# Reading swaps in a nanobody against Tie-1

The target is a fibronectin type-III domain of the human receptor tyrosine kinase Tie-1.

Target sequence: PPVPLAAPRLLTKQSRQLVVSPLVSFSGDGPISTVRLHYRPQDSTMDWSTIVVDPSENVTLMNLRPKTGYSVRVQLSRPGEGGEGAWGPPTLMTTDCPEP

Starting nanobody, numbered sequentially like the target: QVQLQESGGGLVQAGGSLRLSCAASGGTSSIGGMGWFRQAPGKEREFVAASFWFGDSTYYADSVRGRFTISRDNAKNTVYLEMNSLKPEDTAVYYCAAQSPNVMAKRSRYAYDFWGQGTQVTVSS

The two are predicted to dock like this:
Amino acid sequence: PPVPLAAPRLLTKQSRQLVVSPLVSFSGDGPISTVRLHYRPQDSTMDWSTIVVDPSENVTLMNLRPKTGYSVRVQLSRPGEGGEGAWGPPTLMTTDCPEP
Amino acid sequence: QVQLQESGGGLVQAGGSLRLSCAASGGTSSIGGMGWFRQAPGKEREFVAASFWFGDSTYYADSVRGRFTISRDNAKNTVYLEMNSLKPEDTAVYYCAAQSPNVMAKRSRYAYDFWGQGTQVTVSS
């Protein structure tokens, strides 16, 4: 199964949105068929919010709190059953302050 | 609970046109975008087009760009797919799908939470 070697990359940020590139370098066999992306506020004990995407597609996380750090991580999957890999390292992505 | 109902499918000759509709009911606050996917026999369901409320943006698969147009009528919670210059390879079951307003992932079928039953489009040569 694929093992992510890096955290997902932040492409752009706004006060209530983050655009994230979900595919990361990994060890193990490909190809990668899907990526699961987890996110939640950094200081939260909430369950992760989850989205599943094709690896080549950027994801816009919307309706986020302004000036707030979100922990974001990904899991890569190969096609077929048993293809799900381990969760990769999380990274902090912080939304911009609200406009005055 | 959001429900999606497609209509407008049918048999059409190559070069012809067809208009699909998808009406959403059961709560518009749970929808941030709607789109169309299609599935031909023996193939996986593939993205066709999507319209998102944010930015009033639209997206198309390369295979349909310039021939298909997606539009929406917010008053009716309905999206339309205008299909022109149809080819036999457009033959498929067309599915309407919707995403929540919290995420935008345009082409990934896994990101769409709500799905219709599908409507058959058949393009004869």

Every structure and binding outcome here is computed, and none is measured.

## Trial 1: Phe54 to Tyr, Val103 to Tyr

Q: The binder's Phe54, in CDR2, rests against target Gln17 and Met62, and its Val103, in CDR3, against target Ile51. If both become Tyr, does it hold on any differently?

A: Yes, its predicted hold is far weaker, with no reliable pose to show which swap is responsible. The starting design remains the incumbent, our best so far.

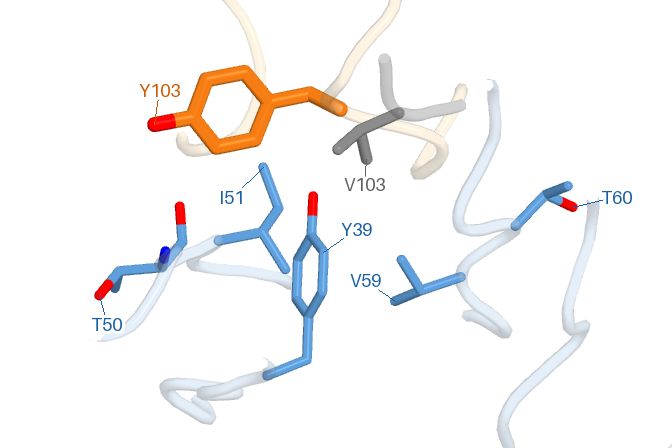
Val103 to Tyr overlaid on the earlier pose, with the old side chain gray, the new orange, and target residues including Tyr39 and Ile51 blue. Throughout, dashed lines are the polar contacts of just the one model drawn; only those that persist from model to model count as bonds in the text.

## Trial 2: Ala105 to Pro, Ala111 to Gly

Q: In CDR3, Ala105 grazes target Val53, Glu57 and Asn58, while Ala111 lies against target Ile51. Would you expect Pro and Gly, respectively, to help engagement?

A: No, predicted engagement falls sharply and no clear pose emerges. Proline restricts a backbone and glycine loosens it, so either might disturb the loop.

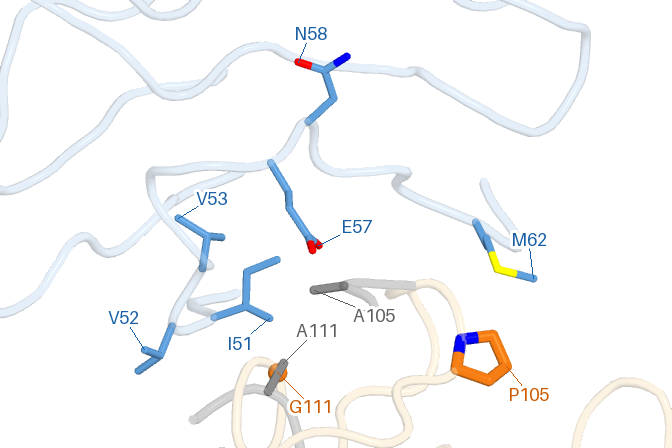
Ala105 to Pro and Ala111 to Gly, near target Ile51, Val53 and Glu57.

## Trial 3: Phe54 to Tyr, Lys106 to Ile

Q: Phe54 touches target Gln17 and Met62, and the backbone of CDR3's Lys106 hydrogen-bonds to target Glu57. Would Tyr54 with Ile106 be a step backward?

A: No, it is a large predicted step forward, and both swaps enter the incumbent. Both positions keep their contacts, while binder Met104 stops packing against target Thr60. These contacts do not explain the gain, and neither swap can claim it alone.

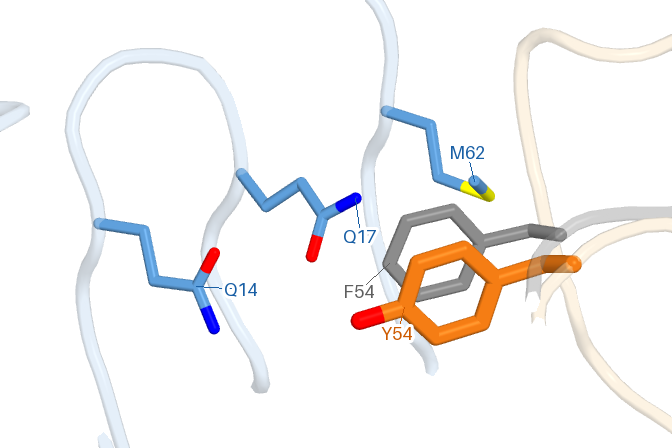
Phe54 to Tyr beside target Gln14, Gln17 and Met62.

## Trial 4: Ala111 to Ser

Q: Ala111 now shares a backbone-to-backbone hydrogen bond with target Val52. True or false: Ser here strengthens predicted binding?

A: False; it gets much weaker. Ser111 only brushes Val52, although binder Ala105 gains contact with target Val59. The added hydroxyl may push the paired backbones apart.

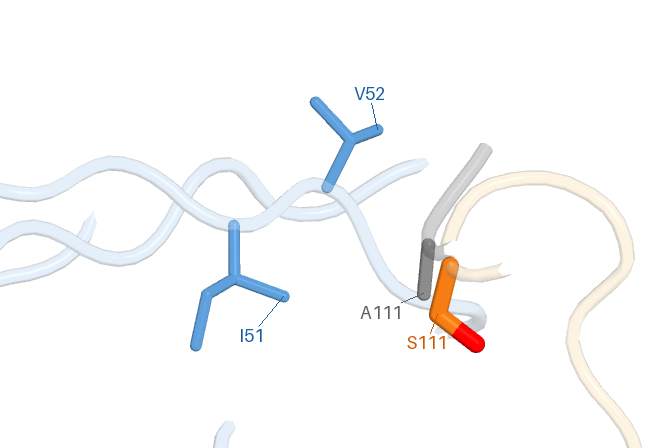
Ala111 to Ser beside target Ile51 and Val52.

## Trial 5: Pro101 to Tyr

Q: The backbone of Pro101, in CDR3, hydrogen-bonds to target Asn63. Can you tell whether Tyr here damages the interface?

A: Yes, predicted binding suffers badly, leaving the pose uncertain. Proline's ring may set a loop shape that tyrosine cannot maintain.

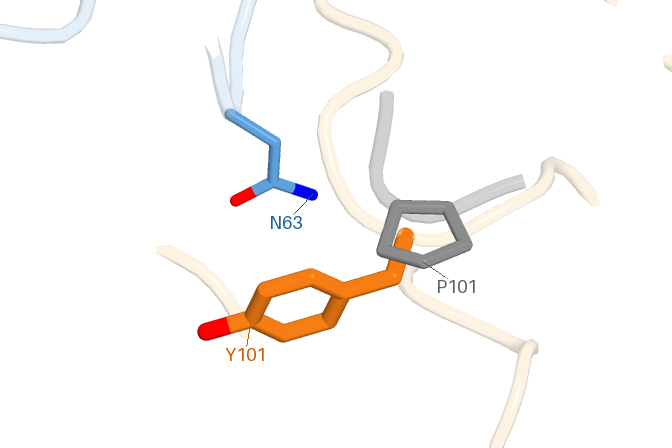
Pro101 to Tyr overlaid on the earlier pose, beside target Asn63.

## Trial 6: Pro101 to Met, Ser108 to Tyr

Q: Pro101 bonds to target Asn63. CDR3's Ser108 sits against target Val53 and hydrogen-bonds to the target's Asp54 backbone and Glu57. With Met101 and Tyr108, does the binder hold on differently?

A: Yes, it is predicted to lose much of its hold, with no settled pose. Tyrosine may be too large for serine's niche, though losing the proline could also be responsible.

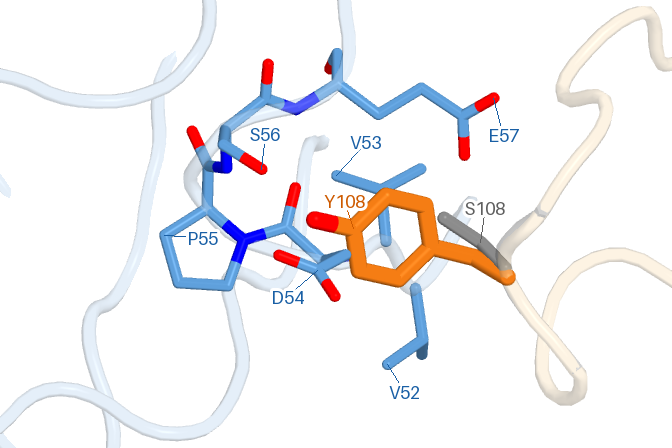
Ser108 to Tyr overlaid on the earlier pose, near target Val53, Asp54 and Glu57.

## Trial 7: Ala105 to Tyr, Tyr110 to Leu

Q: Ala105 skims target Val53, Glu57 and Asn58, and CDR3's Tyr110 leans on target Thr34 and Val52. Would you expect Tyr105 with Leu110 to help?

A: No, the pair is predicted to hinder engagement greatly, and no dependable pose appears. Crowding at 105 and losing the ring at 110 are both plausible causes.

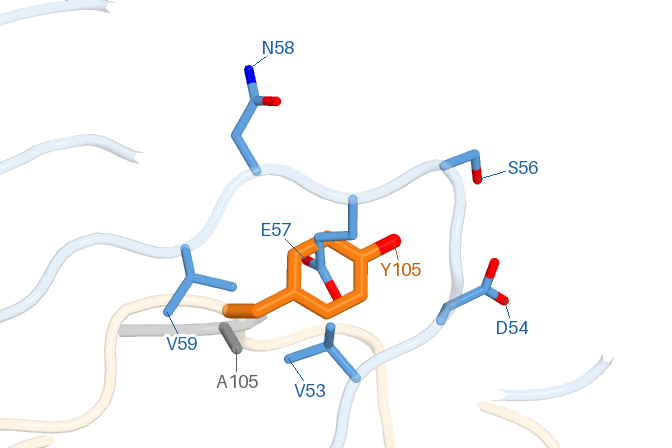
Ala105 to Tyr overlaid on the earlier pose, near target Val53, Glu57 and Asn58.

## Trial 8: Arg107 to Tyr

Q: Arg107, in CDR3, hydrogen-bonds through its backbone to target Glu57. Would Tyr be a step backward?

A: No, it is a predicted step forward, and Tyr107 joins the incumbent. It keeps the backbone bond and also packs against Glu57. Arginine showed no salt bridge there, so the ring probably adds contact at little cost.

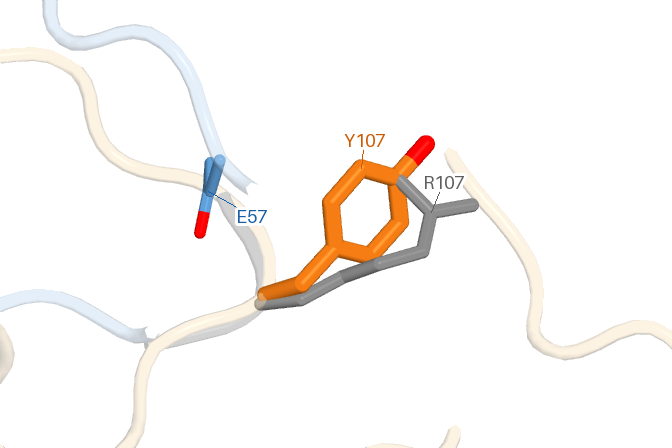
Arg107 to Tyr beside target Glu57.

## Trial 9: Asn102 to Thr, Tyr107 to Arg

Q: CDR3's Asn102 pairs backbones with target Met62 and hydrogen-bonds to target Asn63, while Tyr107 lies against target Glu57. True or false: Thr102 with Arg107 strengthens predicted binding?

A: False; it gets weaker. The backbone bonds survive, but the Asn63 bond and Glu57 packing disappear. Undoing the previous swap could explain the decline, so the cost of Thr102 is unclear.

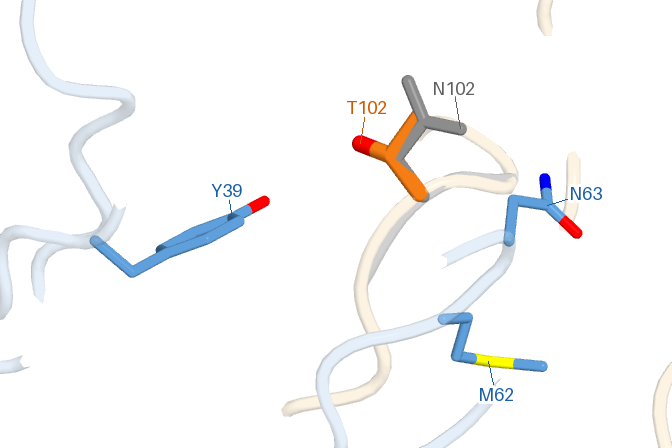
Asn102 to Thr near target Tyr39, Met62 and Asn63.

## Trial 10: Tyr54 to Gln, Ile106 to Thr

Q: Tyr54 rests on target Met62 and Gln17, now hydrogen-bonding to the latter, and Ile106's backbone bonds to target Glu57. Do Gln54 and Thr106 change the binder's hold?

A: Yes, the modelled hold is far weaker. Gln54 hardly reaches either partner, while Thr106 keeps its bond. Lost aromatic packing is a likely cause, though Thr106 may contribute.

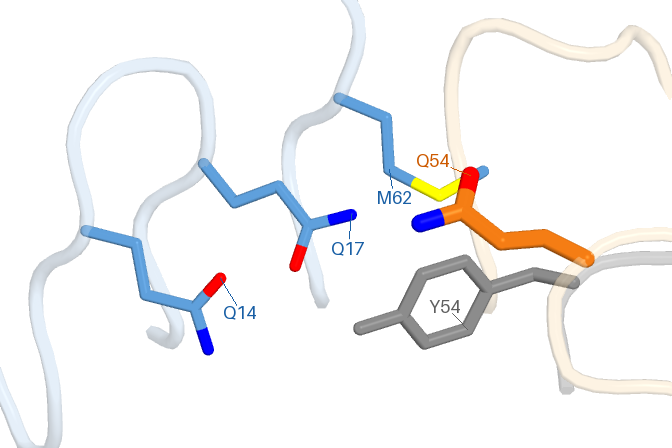
Tyr54 to Gln beside target Gln14, Gln17 and Met62.

## Trial 11: Tyr54 to Ser, Met104 to Phe

Q: Tyr54 contacts target Gln17 and Met62, and CDR3's Met104 pairs backbones with target Thr60. Can you tell whether Ser54 with Phe104 damages the interface?

A: Yes, computed binding suffers heavily, and the pose is unresolved. Serine probably gives up the ring's packing, and rigid phenylalanine may hamper the backbone pairing.

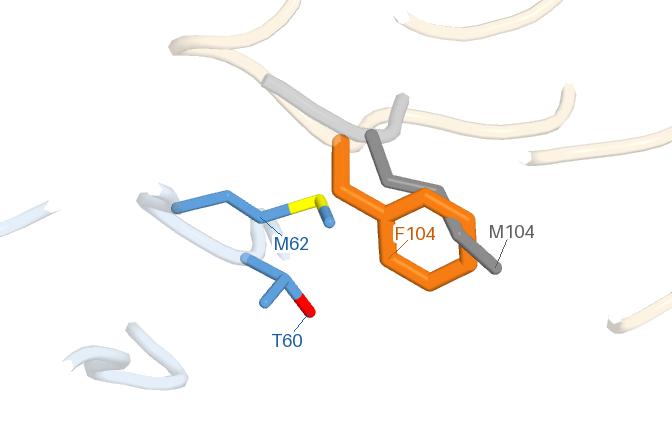
Met104 to Phe beside target Thr60 and Met62.

## Trial 12: Tyr110 to Ile

Q: Tyr110 lies across target Thr34 and Val52. Would you expect Ile to help engagement?

A: No, predicted engagement is far poorer, with no trustworthy pose. Alongside the Leu110 trial, this suggests that the patch suits a broad ring better than a branched aliphatic chain.

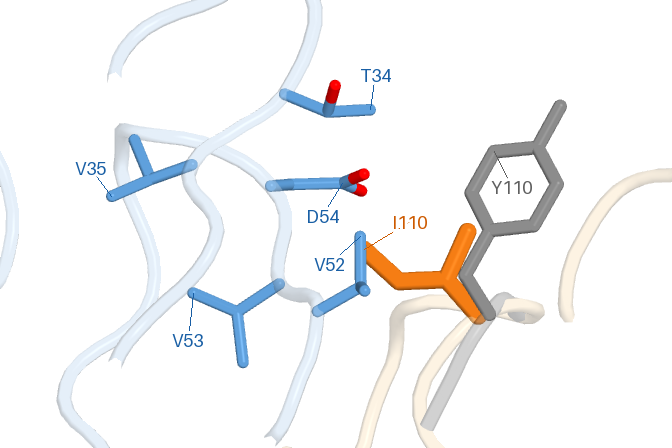
Tyr110 to Ile overlaid on the earlier pose, near target Thr34 and Val52.

## Trial 13: Val103 to Ile

Q: Val103 touches target Ile51. Would the slightly larger Ile be a step backward?

A: Yes, predicted binding worsens greatly. The new side chain still meets Ile51, so the contacts leave this result unexplained.

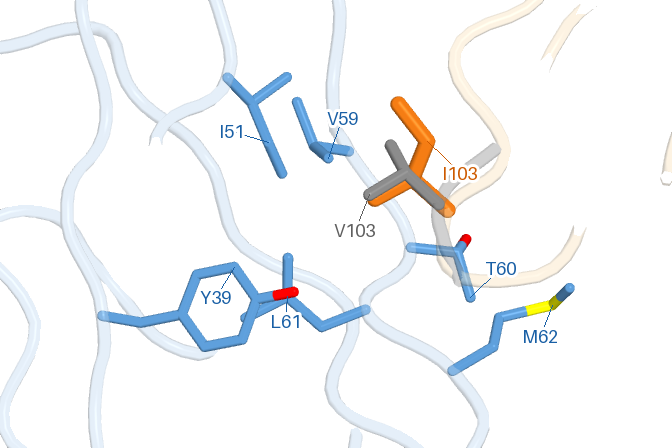
Val103 to Ile near target Tyr39, Ile51 and Leu61.

## Trial 14: Val103 to Thr, Tyr107 to Gly

Q: Val103 meets target Ile51, and Tyr107 meets target Glu57. True or false: Thr103 with Gly107 strengthens predicted binding?

A: False; it drops steeply, without a convincing pose. Threonine brings a hydroxyl to a nonpolar contact, and glycine removes the ring and loosens the loop. Either could matter.

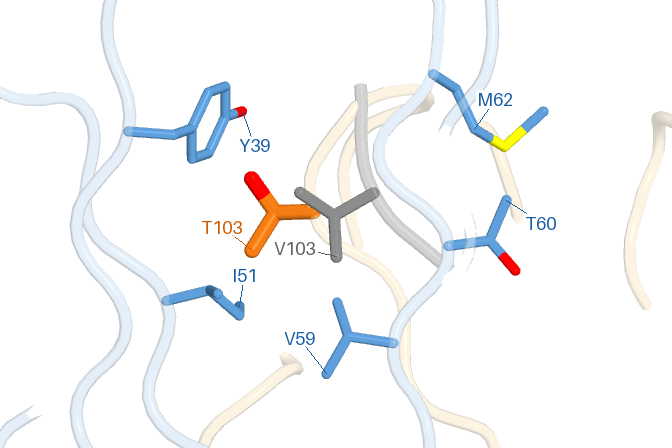
Val103 to Thr overlaid on the earlier pose, near target Tyr39 and Ile51.

## Trial 15: Ile106 to Leu

Q: Ile106 bonds to target Glu57 through its backbone. Can you tell whether its isomer Leu damages the interface?

A: Yes, modelled binding suffers severely, and the binder cannot be placed reliably. A backbone contact does not explain this; perhaps isoleucine's particular shape supports the loop.

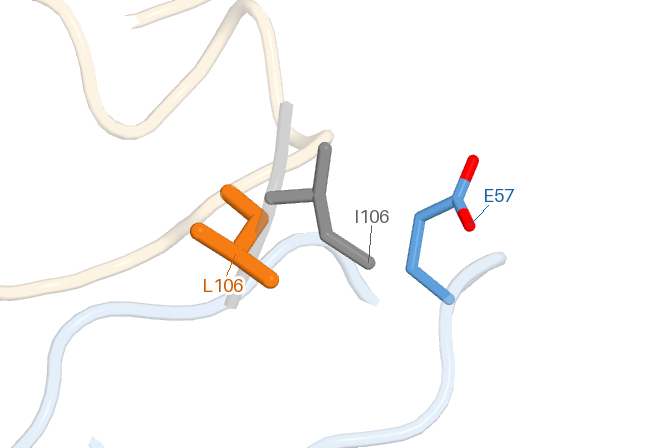
Ile106 to Leu beside target Glu57.

## Trial 16: Val103 to Tyr, Asp113 to Ala

Q: Val103 rests on target Ile51, while CDR3's Asp113 has no lasting target contact. With Tyr103 and Ala113, does the binder hold on differently?

A: Yes, it is predicted to hold on better, and both swaps enter the incumbent. Tyr103 reaches target Leu61 as well as Ile51, while Ala113 still lacks a steady partner. Wider packing may help, but Tyr103 was also part of the large loss in trial 1. Its value may therefore depend on Ile106, Tyr107 or Ala113, or the gain may come from Ala113 itself.

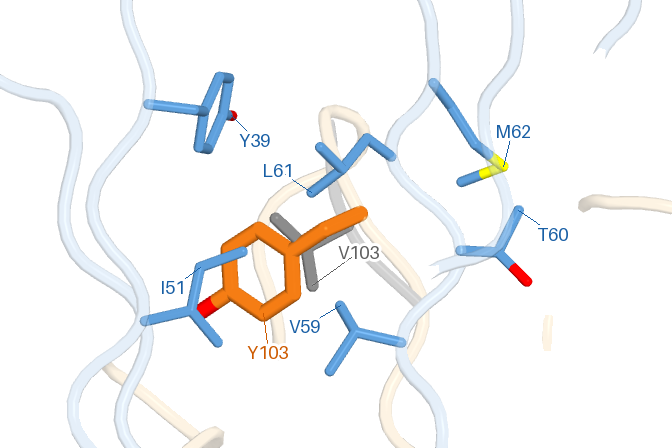
Val103 to Tyr near target Tyr39, Ile51 and Leu61.

## Trial 17: Met104 to Arg, Ser108 to Lys

Q: Met104 pairs with target Thr60, and Ser108 nestles among target Val53, Asp54 and Glu57. Would you expect Arg104 with Lys108 to help?

A: No, they are predicted to hinder engagement strongly, and no firm pose results. Despite the nearby acidic residues, lysine probably cannot reproduce serine's close hydrogen bonds. Arg104 may also interfere.

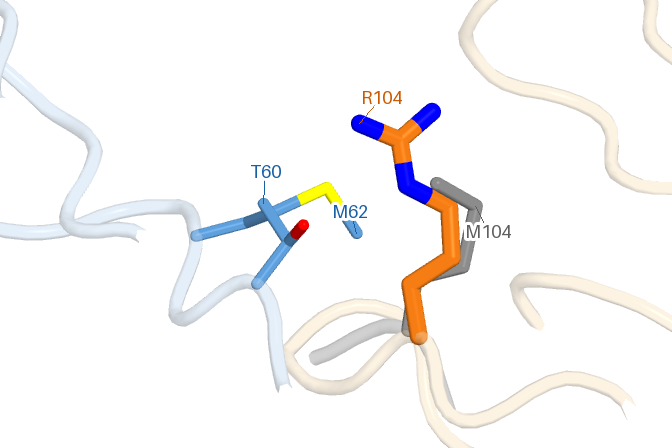
Met104 to Arg overlaid on the earlier pose, beside target Thr60 and Met62.

## Trial 18: Tyr103 to Asp, Tyr110 to Thr

Q: Tyr103 covers target Ile51 and Leu61, and Tyr110 covers target Thr34 and Val52. Would Asp103 with Thr110 be a step backward?

A: Yes, a large one in predicted binding, with the pose left in doubt. Removing both rings and placing a charge by nonpolar residues probably costs too much.

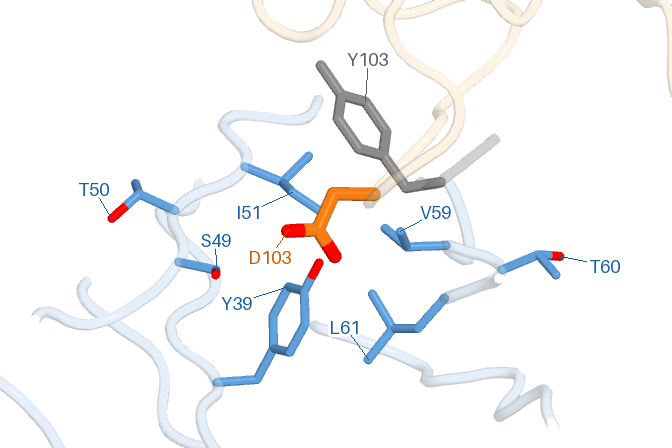
Tyr103 to Asp overlaid on the earlier pose, near target Ile51 and Leu61.

## Trial 19: Ala105 to Ser

Q: Ala105 makes only glancing contact with target Val53 and Glu57. True or false: Ser strengthens predicted binding?

A: False; it becomes much weaker. Ser105 settles against target Val59. Binder Ser108 shifts its packing from target Val53 to Asp54 and loses its side-chain hydrogen bonds to the Asp54 backbone and Glu57. A small swap seems to dislodge a nearby anchor.

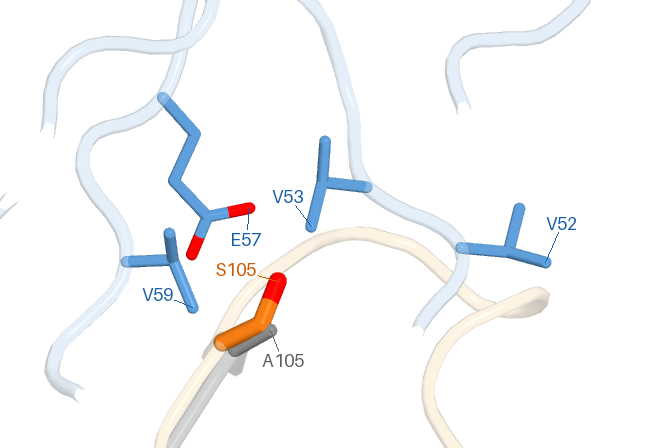
Ala105 to Ser near target Val53, Glu57 and Val59.

## The resulting design and what the predictions favor

The best design comes from trial 16 and is predicted to bind far better than the start. It carries Phe54 to Tyr, Val103 to Tyr, Lys106 to Ile, Arg107 to Tyr and Asp113 to Ala.

Final sequence: QVQLQESGGGLVQAGGSLRLSCAASGGTSSIGGMGWFRQAPGKEREFVAASFWYGDSTYYADSVRGRFTISRDNAKNTVYLEMNSLKPEDTAVYYCAAQSPNYMAIYSRYAYAFWGQGTQVTVSS

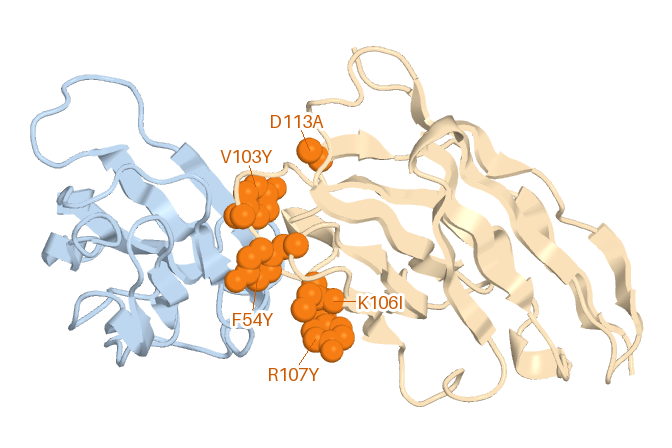
The final complex, with the target pale blue, the binder pale orange and side chains that differ from the start as orange spheres.

The predictions favor a CDR3 that grips Tie-1 through its backbone: Pro101 to target Asn63, Asn102 to target Met62, Met104 to target Thr60, positions 106 through 108 to target Glu57, and Ala111 to target Val52. Short polar side chains add hydrogen bonds, from Asn102 to target Asn63 and from Ser108 to target Asp54 and Glu57.

Around these bonds they favor aromatic rings: Tyr54 on target Gln17 and Met62, Tyr107 on target Glu57, and Tyr110 on target Thr34 and Val52. Tyr103, on target Ile51 and Leu61, is supported only alongside the other final swaps.

They also favor keeping Pro101, Ile106 and the alanines at 105 and 111, probably for loop shape and close fit. On the weaker evidence of paired swaps, they discourage rings or long charged side chains at 104 and 108, and small polar ones at 54 and 103. Even conservative swaps call for care, since Ile103, Ser105, Leu106 and Ser111 each bring a large predicted loss.